The target was a DUF5615 domain-containing protein from Betaproteobacteria. Its site was a helical surface mixing nonpolar side chains with acidic and polar ones, and the binder was a 115-residue nanobody. All structures and binding effects described here were computed, and however reasonable they look, none was measured.

Target sequence: MTYKFLIDECLWPGLVRLARDAGYPESTCVRDRGWSGTPDYRLIRHALAEDFTLVTHNAVDFRGPLGGPLGGLHTKEPIHAGLVCLVCLVSDLPMTPARQLDLFGLALQELATLPDLINQALEVIEDAAGGVTIERYAIPQ

Starting nanobody: QLQLVESGGGLVQAGGSMRLSCAASRNIILFDVGWHRQAPGKQRELVAKIFLGRITYADSVKGRFTISRDNTKNTVYLQMNSLKVEDTAVYYCAAGLISRSEYYWGQGTQVTVSS

The predicted pose of the binder on its target:
């Protein structure tokens, strides 16, 4: 199986080019599909229908609050193609396109070693001190 | 497996310029790619590295050296300007996946800066 990434509206659409250049030519973004403004509960239906791995930095509605109990839309689905969360805790808000490229690039490095992200979340987290950790876990549990 | 081949080294006078190339055997867009150097009797040190849009330089080369890459040719470059005798070293290309701590090294190319 090869990944198909769906870049959420909160992220720079230029991430689609990185995904395609990394070997995932079916990757796209919410804007290019005409899904701008789609509420999250509808967006996940699109992701499920086409087996998209969703990429977002506003993941609370999909997996619950960072560091808290798992919740949200992906926990309610028995099968999904995965969730990638790019989290930047440095005080620079919102994330610049350059930071988004860096974090998504690290996610792609990790994902390239996996066969898929079915029923998993991958978190790339830059903490306030600029350190980066990558966490992967099942969702739902 | 990733193979890296450096070229472009040689003899140059102080104040001159030289461009090093590192050709990779496959697509390196997701790799952290860079140049290291080792002068006689010294430890190998980072010179410059590039990962997507992020570039890092050693303090000793900032403003004089420029790293770049051409992903269509799987090639990374080091443009070296205002060369000093202290830049004399074997220059090595290295590429790795940060998330996996897997690094590949070229054989090195000699750069000699004469006064």
């Amino acid at each position: 199986m090869t990944y198909k990434f769906l870049i959420d509206e909160c992220l720079w659409p230029g991430l689609v080019r990185l995904a395609r250049d990394a070997g995932y030519p079916e990757s796209t973004c919410v804007r290019d599909r005409g899904w701008s403004g789609t509420p999250d509960y509808r967006l996940i239906r699109h992701a499920l229908a086409e087996d998209f791995t969703l990429v977002t930095h506003n993941a609370v509605d999909f997996r619950g609050p960072l560091g808290g109990p798992l919740g949200g839309l992906h926990t309610k689905e028995p099968i999904h193609a995965g969730l990638v969360c790019l989290v930047c805790l440095v005080s620079d808000l919102p994330m610049t396109p350059a930071r988004q490229l860096d974090l998504f690039g690290l996610a792609l490095q990790e994902l390239a070693t996996l066969p898929d992200l079915i029923n998993q979340a991958l978190e790339v987290i830059e903490d306030a001190a600029g350190g980066v950790t990558i966490e992967r876990y099942a969702i739902p549990q | 497996q990733l193979q890296l081949v450096e070229s472009g080294g040689g003899l140059v006078q102080a104040g001159g310029s030289m461009r090093l190339s590192c050709a990779a055997s496959r697509n390196i867009i997701l790799f952290d790619v860079g140049w290291h150097r080792q002068a006689p009797g010294k430890q190998r040190e980072l010179v410059a590295k590039i990962f997507l849009g992020r570039i890092t330089y050693a303090d000793s080369v900032k403003g004089r050296f420029t790293i770049s890459r051409d992903n269509t040719k799987n090639t990374v470059y080091l443009q070296m300007n205002s060369l000093k005798v202290e830049d004399t070293a074997v220059y090595y290309c290295a590429a790795g996946l940060i998330s996996r701590s897997e690094y590949y090294w070229g054989q090195g190319t000699q750069v000699t800066v004469s006064s």

Numbering runs sequentially along each chain, without an antibody scheme. At the start, the nanobody's CDR1 lay against target Leu18, Asp21 and Ala22, CDR2 reached target Asp102 and Leu106, and CDR3 ran past target Gln109 and Thr113.

Step 1 changed leucine 30 to phenylalanine in CDR1. The leucine had rested against target Ala22 and Leu108, with its backbone hydrogen-bonded to Gln109. Predicted binding placed the variant below the parent. It could not be positioned reliably on the target, possibly because the ring was too bulky for that space.

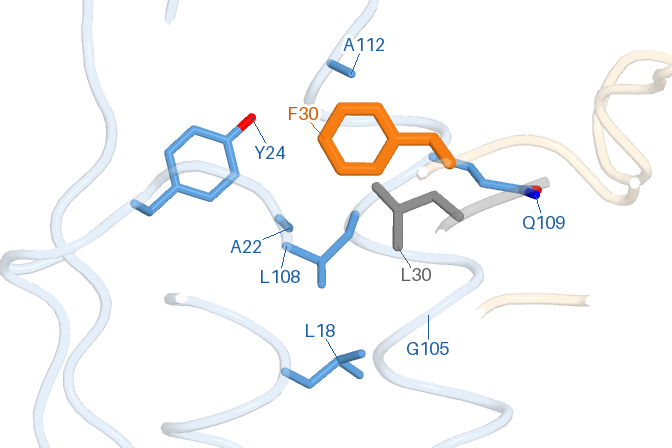
Leucine 30 to phenylalanine, with the old side chain gray, the new one orange, and target residues including Ala22, Leu108 and Gln109 blue. These views use one predicted model apiece and draw its polar contacts as dashes; the text follows the consensus of the predictions, so the two can differ.

Step 2 changed asparagine 27 to phenylalanine, at a CDR1 position that only grazed target Asp21. The variant's modelled binding underperformed the parent's. No dependable arrangement emerged, though a nonpolar ring would plausibly be a poor neighbour for a carboxylate.

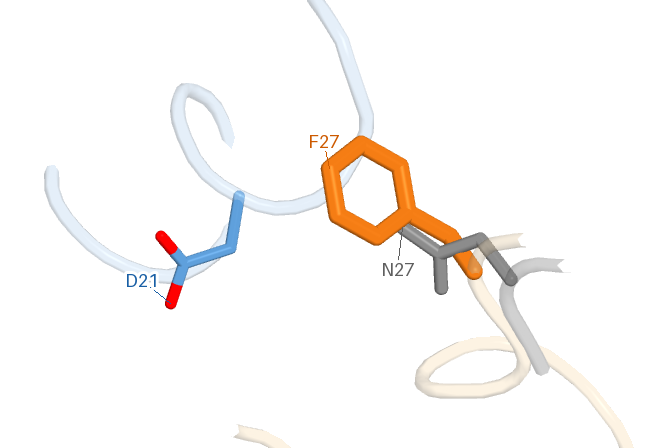
Asparagine 27 to phenylalanine, beside target Asp21.

Step 3 changed arginine 100 to glutamate in CDR3, where the arginine had leaned on target Thr113. Predicted affinity turned out lower. The binding geometry was uncertain, but the new negative charge may have been repelled by nearby target Glu110.

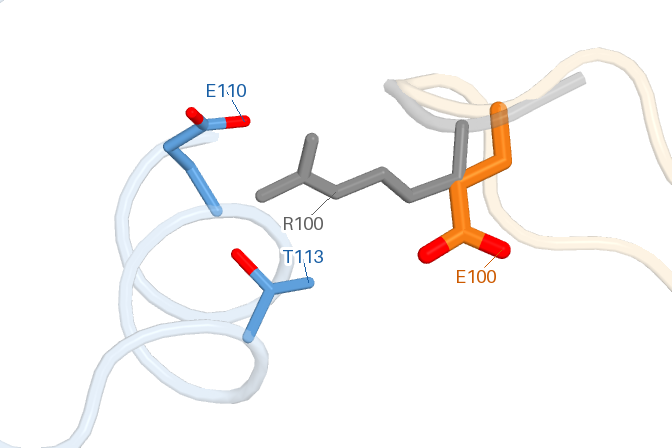
Arginine 100 to glutamate, with target Glu110 and Thr113.

Step 4 changed asparagine 27 to leucine, replacing the amide that brushed target Asp21. The computed verdict was reduced binding. With no trustworthy placement to inspect, one could only infer that losing polarity mattered, since leucine is close to asparagine in size.

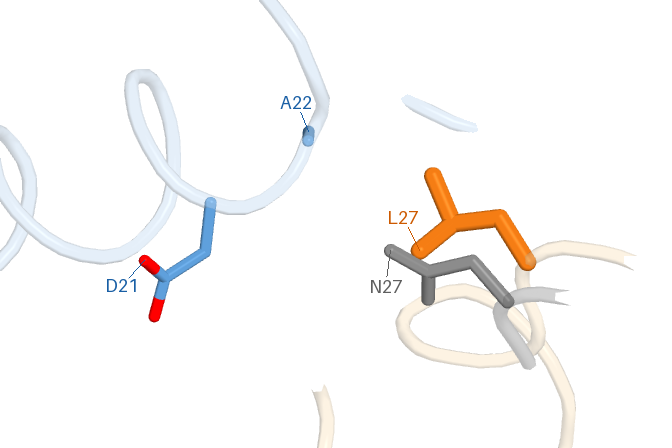
Asparagine 27 to leucine, with target Asp21 and Ala22.

Step 5 changed asparagine 27 to tyrosine, again at the glancing contact with target Asp21. As a result, expected affinity decreased. The complex was poorly defined, and the hydroxyl apparently did not make a large ring an adequate substitute for the small amide.

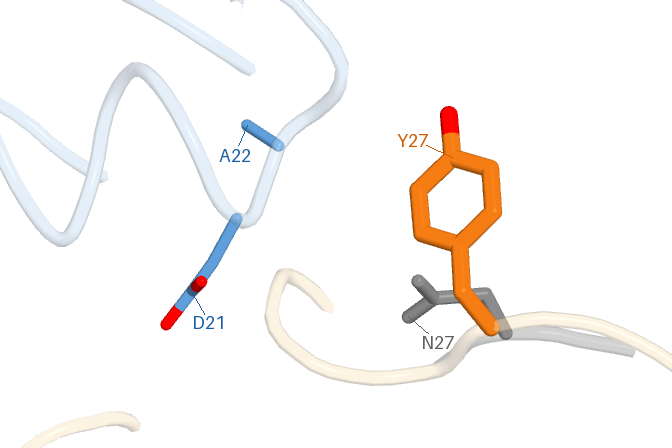
Asparagine 27 to tyrosine, near target Asp21 and Ala22.

Step 6 changed glycine 53 to serine in CDR2, where the glycine had made no consistent contact with the target. Compared with the parent, its predicted binding was judged far better, and the edit was carried forward. Ser53 sat against target Ala98 and hydrogen-bonded to that residue's backbone, while also forming backbone and side-chain hydrogen bonds with target Asp102. The small hydroxyl probably anchored the loop without crowding the helix.

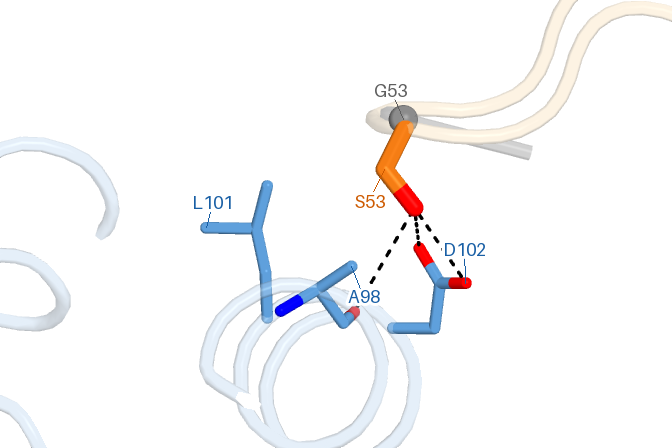
Glycine 53 to serine, with target Ala98, Leu101 and Asp102.

Step 7 changed leucine 97 to tyrosine in CDR3, where the leucine had lain against target Gln109. The prediction placed this variant above the Ser53 parent, and it became the new parent. Tyr97 kept the Gln109 contact. Elsewhere, binder Phe51 regained contact with target Gln109 and binder Arg100 formed a salt bridge with target Glu110, although binder Ser99 lost its hydrogen bonds to Gln109. The benefit may have come from the ring reseating the surrounding loops.

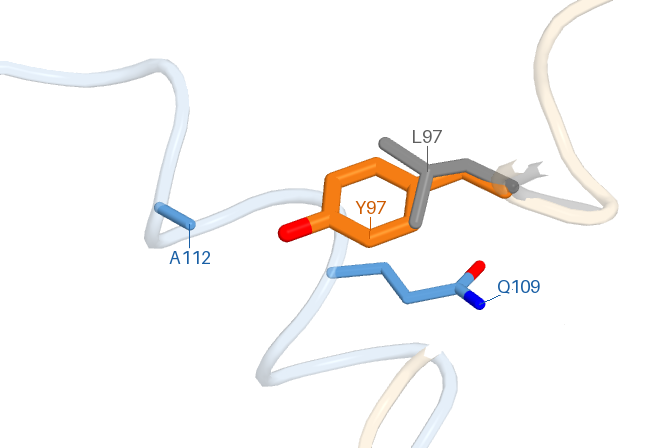
Leucine 97 to tyrosine, with target Gln109 and Ala112.

Step 8 changed asparagine 27 to arginine. In the current parent, the asparagine hydrogen-bonded to the backbone of target Asp21. The variant's computed binding fell short of the parent's. Yet Arg27 bonded to the backbones of target Asp21 and Ala22 and lay against Ala22, while binder Tyr97 reached target Ala112. These added contacts did not explain the decline.

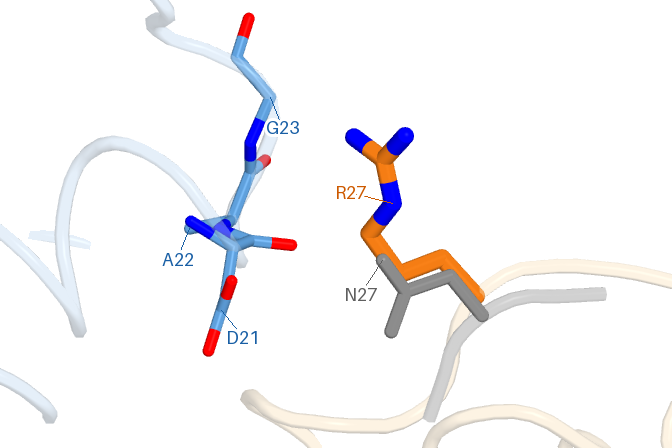
Asparagine 27 to arginine, with target Asp21, Ala22 and Gly23.

Step 9 changed leucine 30 to glutamine, at the contact with target Ala22 and Leu108. Modelled affinity turned out much lower. No reliable complex was obtained, perhaps because a polar amide gave up water for mostly nonpolar neighbours.

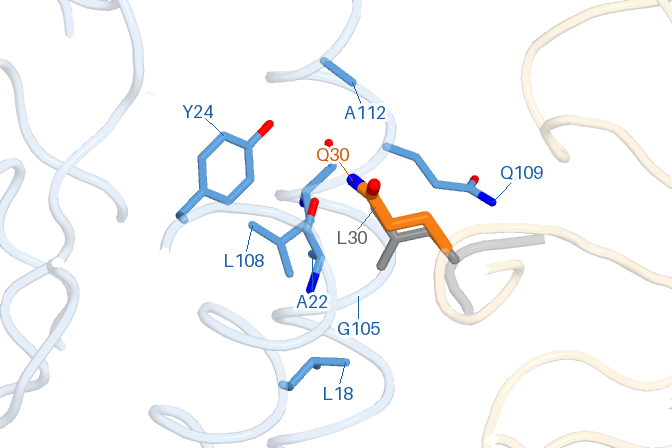
Leucine 30 to glutamine, among target Leu18, Ala22, Leu108 and Gln109.

Step 10 changed tyrosine 97 to arginine, replacing the ring that rested on target Gln109. The verdict was sharply reduced predicted binding. Arg97 hardly reached Gln109, binder Arg100 lost its salt bridge to target Glu110, and binder Leu52 parted from target Leu101. A flexible, charged chain seemingly could not support the interface as the ring had.

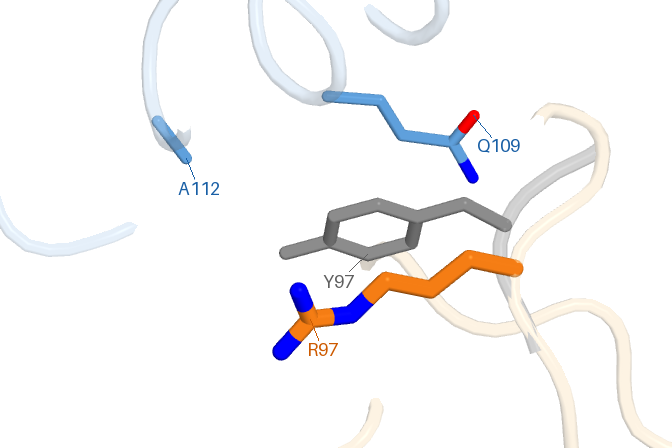
Tyrosine 97 to arginine, beside target Gln109 and Ala112.

Step 11 changed tyrosine 97 to glutamate, at the same contact with target Gln109. With this edit, computed affinity dropped steeply. Glu97 only skimmed Gln109, binder Leu52 again left target Leu101, and binder Arg54 lost its salt bridge to target Asp102. Since both charges fared badly, lost packing was a likelier cause than the sign of the charge.

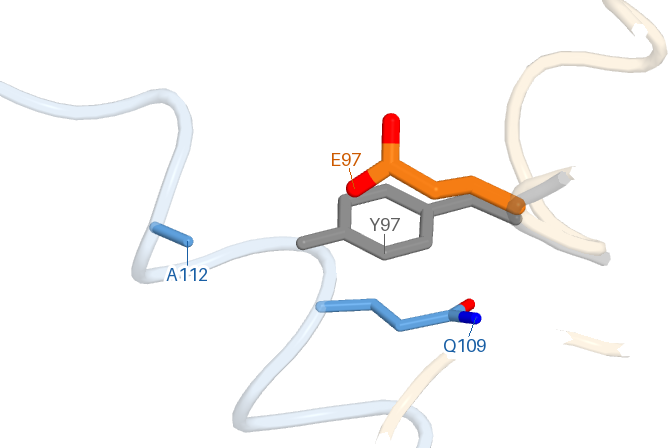
Tyrosine 97 to glutamate, beside target Gln109 and Ala112.

Step 12 changed serine 53 to tyrosine, where the serine had hydrogen-bonded to target Ala98 and Asp102. Against the parent, modelled binding was judged far worse. Tyr53 made none of those bonds and lay on target Leu101, which binder Leu52 no longer touched. The ring probably held its hydroxyl too far out and displaced its neighbour.

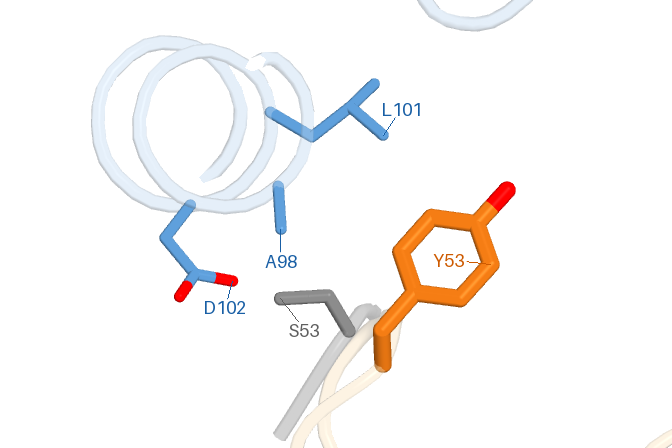
Serine 53 to tyrosine, with target Ala98, Leu101 and Asp102.

Step 13 changed leucine 30 to glutamate, replacing the side chain that met target Ala22 and Leu108. Predicted binding put the variant far below the parent. Its contacts could not be assigned with confidence, but burying a charge in this nonpolar patch was likely costly.

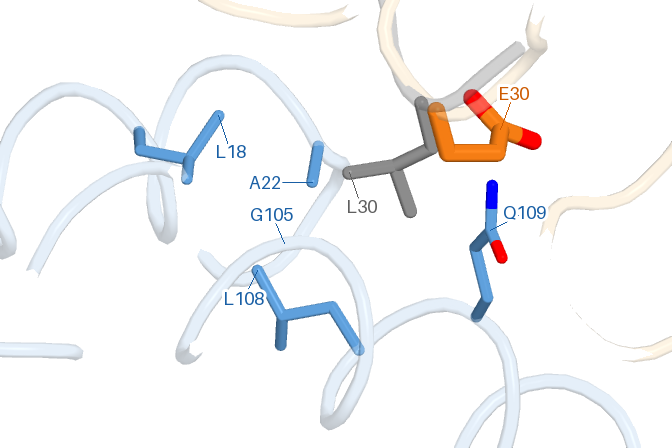
Leucine 30 to glutamate, laid onto the parent's pose, with target Ala22, Leu108 and Gln109.

Step 14 changed leucine 52 to asparagine in CDR2, where the leucine had bridged target Leu18 and Leu101. The variant's expected binding trailed the parent's by a wide margin. Asn52 hydrogen-bonded to the backbone of target Leu101 and touched Asp102, which apparently did not repay the lost hydrophobic packing.

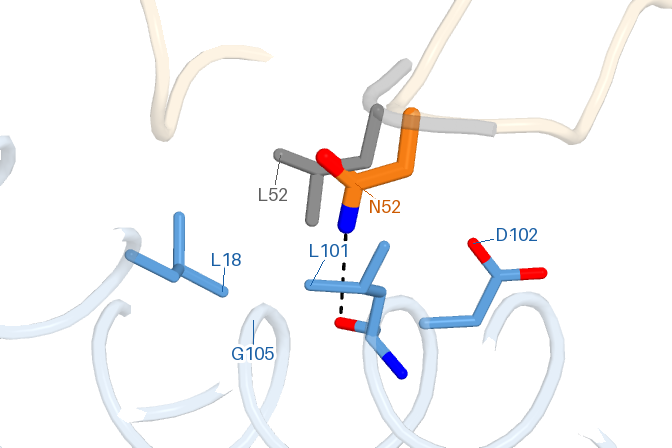
Leucine 52 to asparagine, with target Leu18, Leu101 and Asp102.

Step 15 changed leucine 30 to isoleucine, at the position nestled against target Ala22 and Leu108. Predicted affinity turned out higher, and the edit was kept. Ile30 retained the contact with target Leu108 and the backbone hydrogen bond to Gln109, but now pressed against Gln109 instead of Ala22. Binder Tyr97 also gained contact with target Ala112. Moving the branch point probably refined the fit while preserving size and hydrophobicity.

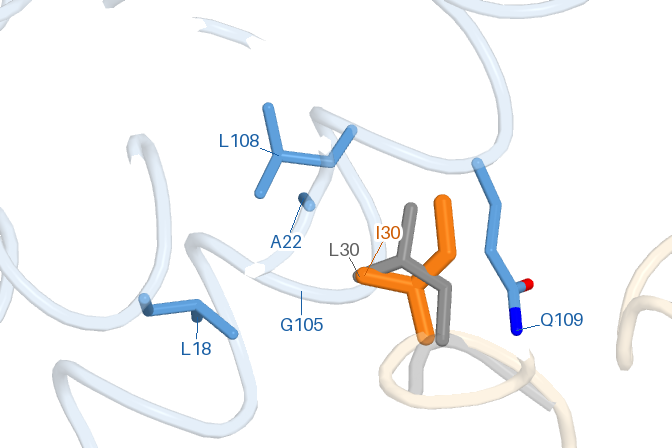
Leucine 30 to isoleucine, with target Ala22, Leu108 and Gln109.

The best design combined glycine 53 to serine, leucine 97 to tyrosine and leucine 30 to isoleucine. Its predicted binding was far better than that of the start, and its interface was modelled with confidence.

Final nanobody: QLQLVESGGGLVQAGGSMRLSCAASRNIIIFDVGWHRQAPGKQRELVAKIFLSRITYADSVKGRFTISRDNTKNTVYLQMNSLKVEDTAVYYCAAGYISRSEYYWGQGTQVTVSS

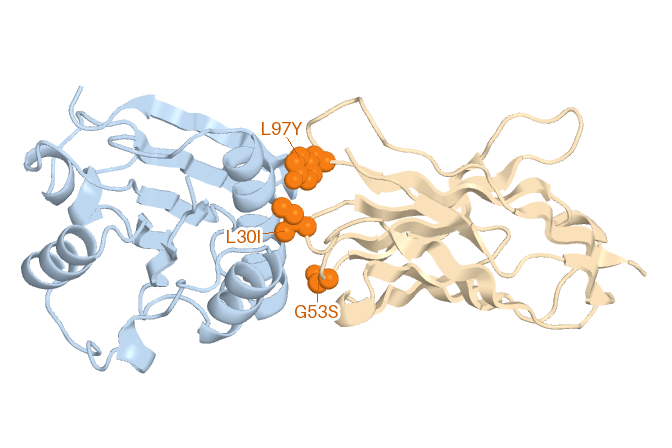
The whole final complex, with the target pale blue, the binder pale orange, and side chains that differ from the start as orange spheres.

Overall, the predictions favored a binder with aliphatic side chains on the target's nonpolar patch: isoleucine at position 30 against Leu108, and leucine at 52 against Leu18 and Leu101. They also favored a small hydrogen-bonding serine at 53, facing target Ala98 and Asp102, and tyrosine at 97, lying across target Gln109, Ala112 and Thr113. Binder Asn27 outranked every replacement tried, and Arg100 was preferred to glutamate beside target Glu110.

Binder Ile29, Phe51 and Ile98 supplied further packing, and Arg54 paired with target Asp102, though none of these positions was varied. The choices to avoid, as modelled, were aromatic, polar or acidic residues at 30, a polar amide at 52, glycine or a bulky ring at 53, either charge at 97, an acid at 100, and large or greasy side chains at 27.